# Mutating a minibinder against a spider phosphatase-family domain

The target was an endonuclease/exonuclease/phosphatase domain-containing protein from the spider Araneus ventricosus, possibly just one domain of it.

Target sequence: MGTFLSWNCRGIRSKLQDIKEMINNLQPVCIGLQETFLTSNIPLKLRGYNSVRKDAATGINHSGGVCILTSNLYPSSPLTLHTSLQAVAVKVHARTLVTVCSVYIPPRAVIGHHVLDN

Starting 81-residue binder: MSEEELLRAFGQPAAEVLAELIRAAREDGVDQIALGLASAEADEIAILPFDLDTDEPEVIRPRDPDSDAAPAYVRRKLPRR

Modelled complex:
Amino acid sequence: MGTFLSWNCRGIRSKLQDIKEMINNLQPVCIGLQETFLTSNIPLKLRGYNSVRKDAATGINHSGGVCILTSNLYPSSPLTLHTSLQAVAVKVHARTLVTVCSVYIPPRAVIGHHVLDN
Amino acid sequence: MSEEELLRAFGQPAAEVLAELIRAAREDGVDQIALGLASAEADEIAILPFDLDTDEPEVIRPRDPDSDAAPAYVRRKLPRR
Repeated sequence: MGTFLSWNCRGIRSKLQDIKEMINNLQPVCIGLQETFLTSNIPLKLRGYNSVRKDAATGINHSGGVCILTSNLYPSSPLTLHTSLQAVAVKVHARTLVTVCSVYIPPRAVIGHHVLDN
Repeated sequence: MSEEELLRAFGQPAAEVLAELIRAAREDGVDQIALGLASAEADEIAILPFDLDTDEPEVIRPRDPDSDAAPAYVRRKLPRR
């Protein structure tokens, strides 16, 4: 039994207890997260899970960010996507070979204009 | 087609990501794709079986879209072929 979750967490650090509870209850293969609000200097460590991240571009702190948490029980590797969107993907050797992707699509007027026009 | 449903929910950028995922999955011999999409206004999951020519994606809506205390979604178990 494999579980794949997706969650727009809107700030992963304030949601870590919820994520840990989901892990304890569901033991997911992967959790895809959007709007993590992480920057490169903020570590993310969850026991039993590897993380693959794409944080928002430099100068766009506290906006966007995506992540995939993958259970250490399954071999996995990052996959490169050719996109300008905030997206990460991993290949996971579960019972079958699965490509998991987490992507955030920003609204054109809010995130892009506010951050890029500075 | 499956792309029409994603276009309606998330627009053209989602269609572009899905096309890239399908291309990469076919090249790597991947059996299944799981795609989690979010925007400022919608959280949805598309789960695609590996045989992309004959299967349609399933969009799994959040359990409670107004709640920040729970994940937007729990997966559907994919059947084997």

The site centred on the target strand running from Leu97 to Ile105. Binder strand 1 paired with it, while helix 2 lay against target Leu81, His82, Leu85 and Lys91. All structures and outcomes here came from computation, with nothing measured experimentally. Every mutation was made in the binder.

## Ala38→Arg + Ala70→Thr + Ala72→Arg

Ala38, in strand 1, packed against target Asn8 and Gln34 and shared backbone hydrogen bonds with target Val103 and Ile105. The other alanines had no steady contact. Predicted affinity was far lower than the start's, with no reliable pose. Arginine may have been too large for position 38.

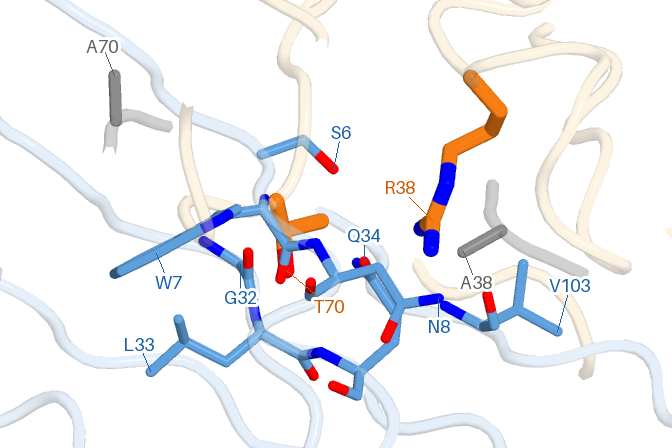
Ala38→Arg + Ala70→Thr overlaid on the earlier pose near target Asn8 and Gln34, with old side chains gray, new ones orange and target residues blue. Only one of the repeated predictions is pictured each time, with dashes for its possible hydrogen bonds; the description keeps to bonds found in a majority of the models.

## Gly36→Met + Ala69→Leu

Gly36, in strand 1, made only backbone hydrogen bonds, to target Cys101 and Val103; loop residue Ala69 had no lasting contact. This mutant was predicted to be advantageous and became the running best. Met36 kept those bonds and packed against target Phe4, Leu5, Ser6 and Val100, while Leu69 grazed target Trp7. Added hydrophobic burial probably helped.

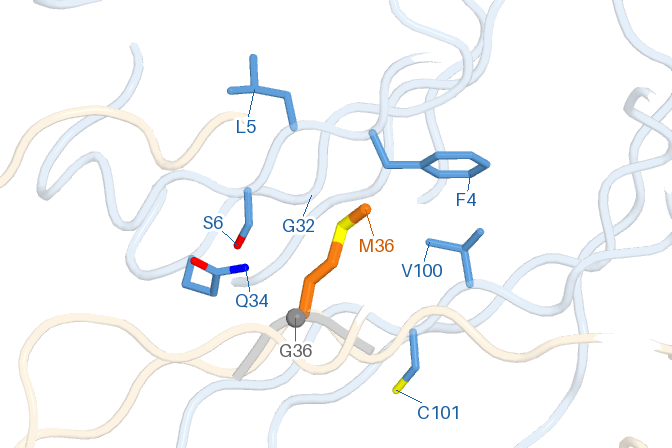
Gly36→Met beside target Phe4, Leu5, Ser6 and Val100.

## Ala14→Phe + Val74→Lys

Ala14, in helix 2, brushed target Ile105, and Val74, in strand 4, paired its backbone with target Phe4. Predicted affinity was lower. Phe14 packed on target Ile105, but Lys74 lost contact and the pose shifted. The broken pairing may have outweighed the new packing.

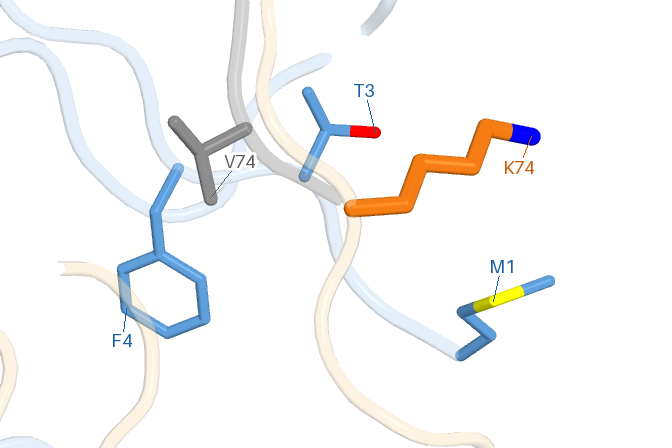
Val74→Lys near target Met1, Thr3 and Phe4.

## Ala24→Glu + Asp28→Asn + Leu37→Val

In helix 2, Ala24 grazed target Leu79 and Asp28 formed a salt bridge with target Lys91. Leu37, in strand 1, packed on target Val103 and Ile105. Predicted affinity was higher, and all three were kept. Glu24 took over the salt bridge and packed on target Leu79, leaving Asn28 in faint contact. Val37 still met target Ile105. A better-placed charge and valine's preference for strands were both plausible contributors.

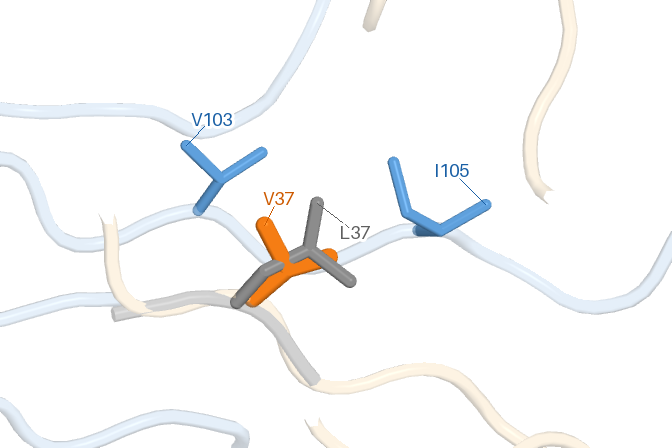
Leu37→Val beside target Val103 and Ile105.

## Gly29→Val + Asp31→Ser + Arg75→Lys

In the loop before strand 1, Gly29 brushed target Leu97, while Asp31 hydrogen-bonded to it and packed on target Thr96. Arg75, in strand 4, skimmed target Thr3 and Phe4. The combination was predicted to be severely damaging, and no dependable pose emerged. The turn may have needed glycine's flexibility or aspartate's hydrogen bonding.

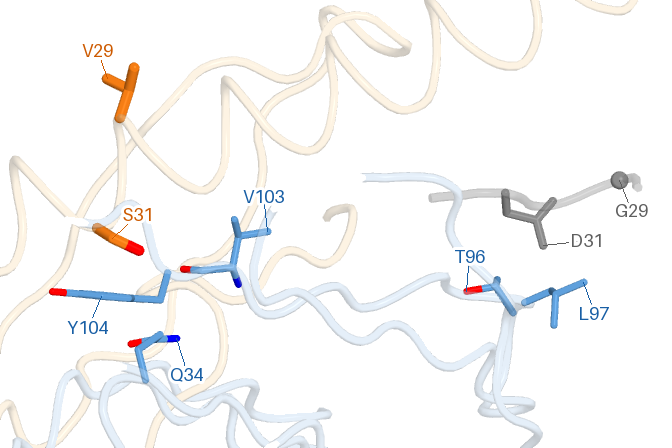
Gly29→Val + Asp31→Ser overlaid on the earlier pose near target Thr96 and Leu97.

## Leu21→Asp + Ala38→Pro + Asp66→Gln

Leu21, in helix 2, packed on target Cys101, Ala38 paired with the target strand, and loop residue Asp66 had no steady partner. Predicted affinity was much lower, without a credible pose. Proline lacks the amide hydrogen used in strand pairing, and aspartate is costly to bury, so either could have been responsible.

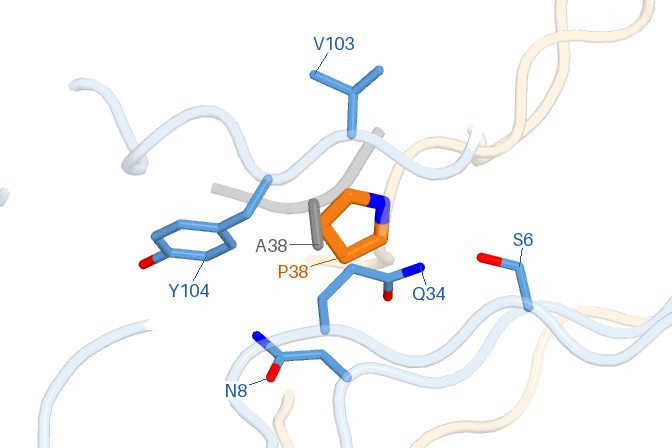
Ala38→Pro near target Asn8, Gln34 and Val103.

## Glu20→Val + Glu24→Thr + Glu44→Tyr + Arg81→Met

Glu20, in helix 2, packed on target Leu81 and hydrogen-bonded to target His82; Glu24 bridged to target Lys91. Glu44 had no steady contact, and terminal Arg81 grazed target Arg95. These mutations were predicted to be damaging. Val20 and Thr24 retained some packing but lost the polar bonds, which Met81's packing on target Thr96 and Tyr44's light contact apparently could not replace.

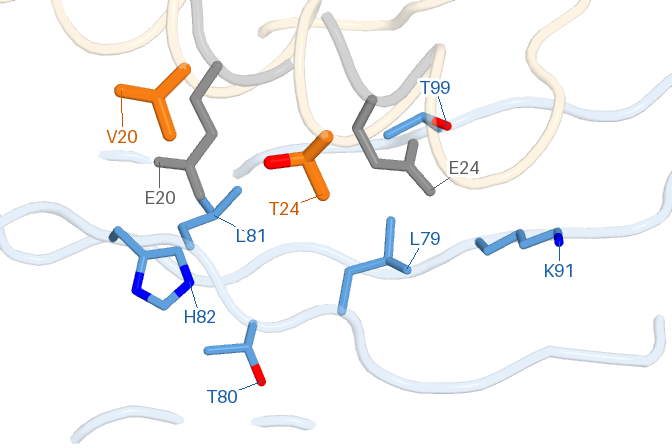
Glu20→Val + Glu24→Thr beside target Leu79, Leu81, His82 and Lys91.

## Ser39→Asn + Leu52→Val + Arg75→Lys

Ser39, just past strand 1, packed on target Ile105. Leu52 had no lasting contact, and Arg75 skimmed target Thr3 and Phe4. With higher predicted affinity, this became the running best. Asn39 added a backbone hydrogen bond to target Asn8, Lys75 paired with target Phe4, and Val52 stayed off the interface. The added bonds may explain the gain. Arg75→Lys alone was therefore unlikely to have caused the earlier loss of pose.

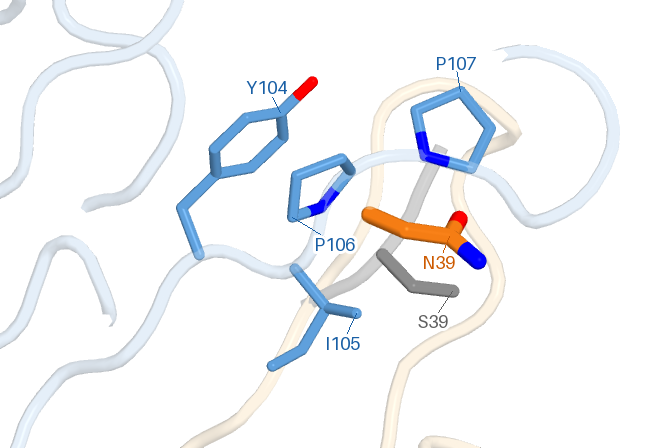
Ser39→Asn near target Tyr104, Ile105 and Pro107.

## Phe10→Leu + Gln32→Leu + Met36→Ala + Ala40→Gly

Phe10, in helix 1, packed on target Ile105. In strand 1, Gln32 hydrogen-bonded to target Thr96 and Met36 lay against target Phe4, Leu5, Ser6 and Val100. Loop residue Ala40 contacted target Arg10, Tyr104 and Pro107. The set was predicted to be advantageous and was carried forward.

Leu10 and Gly40 made only light contacts, Leu32 lost the bond to target Thr96, and Ala36 packed only on target Phe4, although strand pairing held. These losses did not explain the gain. The pose shifted, however, and smaller side chains may have allowed a better fit, with binder Ile45 now reaching target Leu5 and binder Val30 reaching target Lys91.

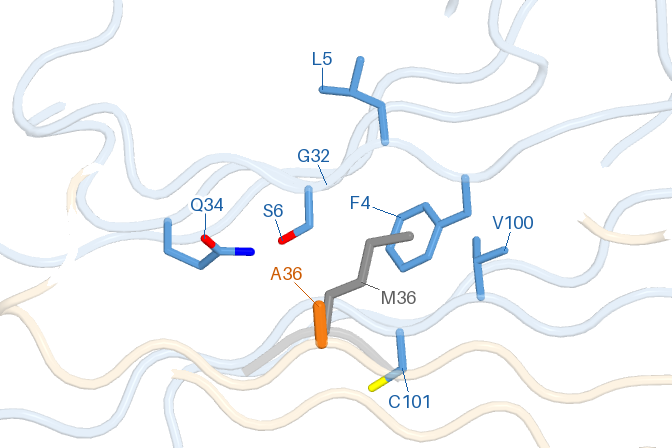
Met36→Ala beside target Phe4, Leu5, Ser6 and Val100.

## Val30→Ser + Ala42→Thr + Val59→Leu

Loop residue Val30 packed against target Lys91, Leu97 and Val98. Ala42 grazed target Asn8, and Val59 had no steady contact. Predicted affinity was far lower. Ser30 hydrogen-bonded to target Thr99, but the pose shifted and Glu24 lost its salt bridge; Thr42 and Leu59 made no lasting contact. Valine may have helped position the target lysine.

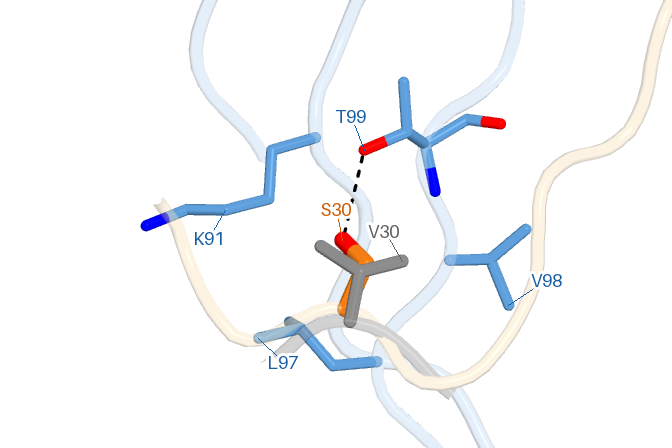
Val30→Ser among target Lys91, Leu97, Val98 and Thr99.

## Glu20→Ser + Ala38→Glu + Ile45→Phe

Glu20 bonded to target His82, Ala38 sat against target Asn8 and Gln34, and Ile45, in strand 2, packed on target Leu5, Trp7 and Met22. The mutant was predicted to be highly damaging and gave no trustworthy pose. Arginine, proline and glutamate at 38 had each accompanied this result, suggesting a tight space, though none was tested alone.

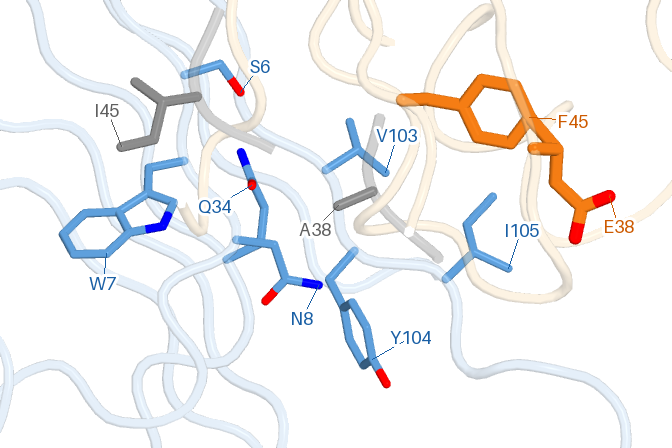
Ala38→Glu + Ile45→Phe overlaid on the earlier pose near target Trp7, Asn8 and Gln34.

## Val30→Ser + Ser67→Pro

Val30 rested against target Lys91, Leu97 and Val98, whereas loop residue Ser67 had no steady partner. Predicted affinity was sharply lower. Ser30 again bonded to target Thr99 while Glu24's salt bridge disappeared. Pro67 made no lasting contact but may have reshaped its loop, since Leu69 left target Pro107.

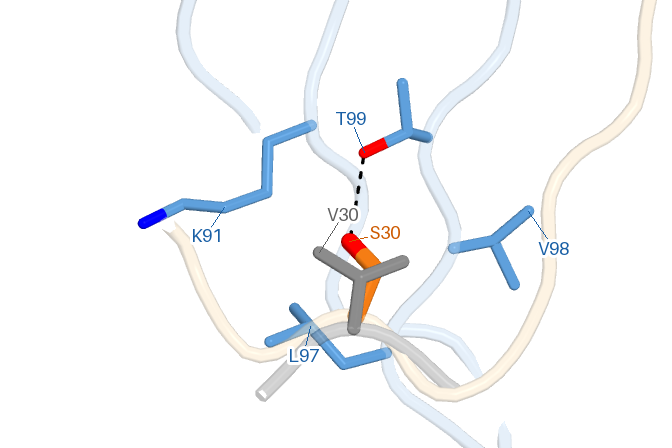
Val30→Ser near target Lys91, Leu97 and Thr99.

## Leu69→Ser + Arg76→Ala

Leu69 packed on target Pro107; Arg76, in strand 4, had no steady contact. This pair was predicted to be very damaging. Neither replacement engaged the target, and binder Val30, Ile45 and Phe50 each lost some packing. Leu69 may have been a hydrophobic anchor, or Arg76 may have supported the fold.

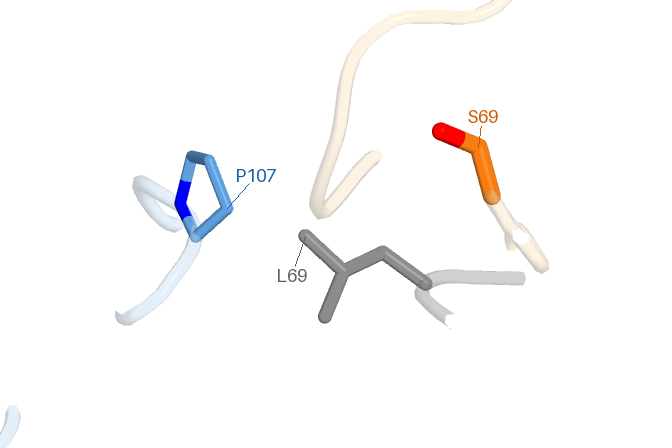
Leu69→Ser near target Pro107.

## Val30→Ser + Arg76→Ala

Val30 covered target Lys91, Leu97 and Val98, and Arg76 lay off the interface. Predicted affinity was lower. Ala76 stayed out of contact, and Ser30 bonded to target Thr99. Glu24's salt bridge vanished in every Ser30 mutant, whatever the other mutations, which suggested that it depended on valine's packing.

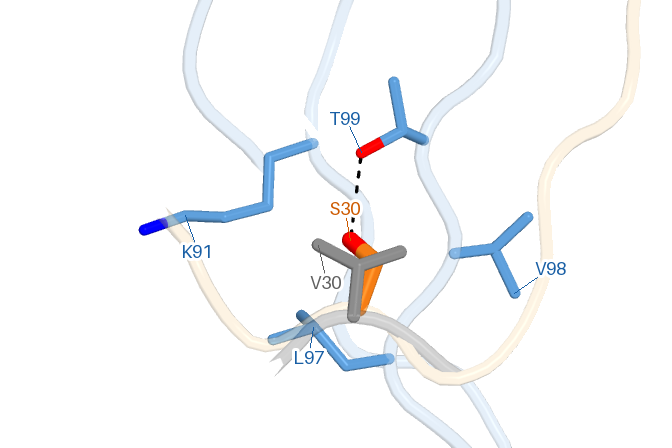
Val30→Ser beside target Lys91, Val98 and Thr99.

## Leu21→Lys + Ile33→Met + Glu44→Gln + Leu69→Arg

Leu21 packed on target Cys101 and Leu69 on target Pro107. Ile33, in strand 1, brushed target Thr99, and Glu44 skimmed target Ser6, Trp7 and Asn8. Predicted affinity was much lower. The binder adopted a different pose, with Met33 against target Asn8, Gln34 and Tyr104 and the other replacements disengaged. Putting charges at two hydrophobic contacts probably disfavored the previous arrangement.

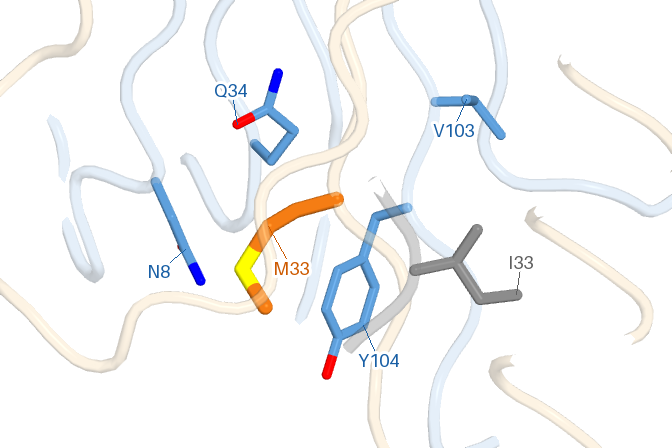
Ile33→Met near target Asn8, Gln34 and Tyr104, with the old binder overlaid on the new pose.

## Glu41→Pro + Ala46→Gly + Leu48→Met + Arg61→Lys

In strand 2, Ala46 and Leu48 paired with target Ser6 and Phe4, respectively. Arg61, in strand 3, packed on target Trp7, and Glu41 had no steady contact. The mutations were predicted to be strongly damaging, leaving the pose unresolved. Glycine may have loosened strand 2, or proline distorted the preceding loop.

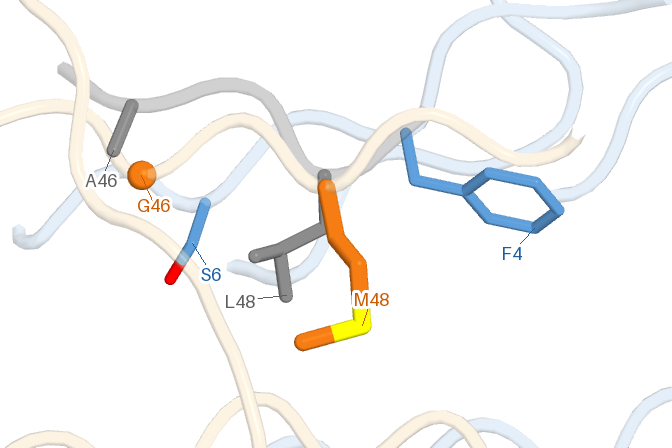
Ala46→Gly + Leu48→Met beside target Phe4 and Ser6.

## Ile33→Val + Gly40→Ala + Leu48→Val

Ile33 brushed target Thr99, Gly40 lay lightly against target Arg10, Pro107 and their neighbors, and Leu48 paired with target Phe4. Predicted affinity was far lower. Val33 changed little, Ala40 bonded to target Arg10 and packed on target Pro107, and Val48 added packing on target Phe4. Binder Ile45, Phe50 and Leu69 all lost contacts, however, so the local gains may have disturbed the wider fit.

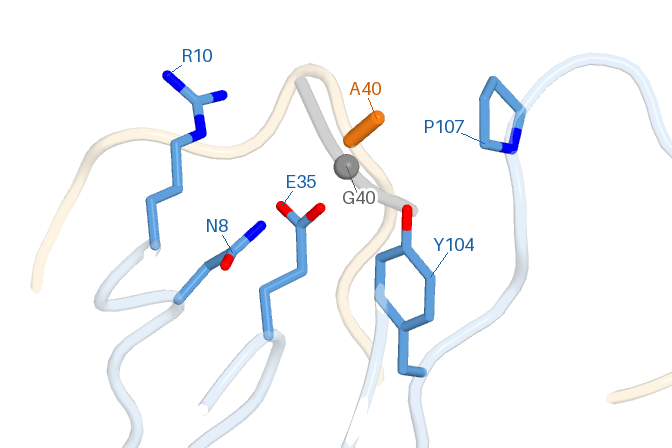
Gly40→Ala near target Asn8, Arg10, Tyr104 and Pro107.

## What the predictions favor

The overall best was the mutant that introduced Phe10→Leu + Gln32→Leu + Met36→Ala + Ala40→Gly. It also carried Ala24→Glu + Asp28→Asn + Leu37→Val + Ser39→Asn + Leu52→Val + Ala69→Leu + Arg75→Lys. Its predicted affinity was far higher than the start's, and its interface was modelled with confidence.

Final sequence: MSEEELLRALGQPAAEVLAELIREARENGVDLIALAVANGEADEIAILPFDVDTDEPEVIRPRDPDSDLAPAYVKRKLPRR

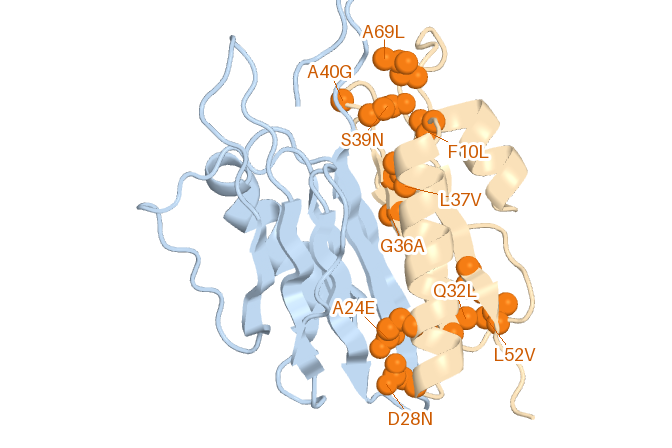
The final complex, with the target pale blue, the binder pale orange and side chains differing from the start as orange spheres.

The predictions favored backbone pairing along two target strands: binder residues 31–38 with target Leu97–Ile105, and binder residues 46–50 with target Gly2–Ser6. Alanine suited position 38, and the best design was also small at 36 and 40, although methionine at 36 had been part of an earlier gain.

Hydrophobic side chains were favored at binder Leu21 against target Cys101, Val30 against target Lys91 and Leu97, Ile45 against target Leu5 and Trp7, and Leu69 against target Pro107. Binder Phe50, never mutated, packed broadly around target Phe4 and Val100. Glutamates at 20 and 24 supplied the polar bonds to target His82 and Lys91.

Because mutations always came in groups, single-position lessons remained inferences. With that caveat, the predictions argued against bulk or proline at 38, charge at 21, serine at 30, polar residues at 69, glycine at 46, and removing the glutamates at 20 and 24.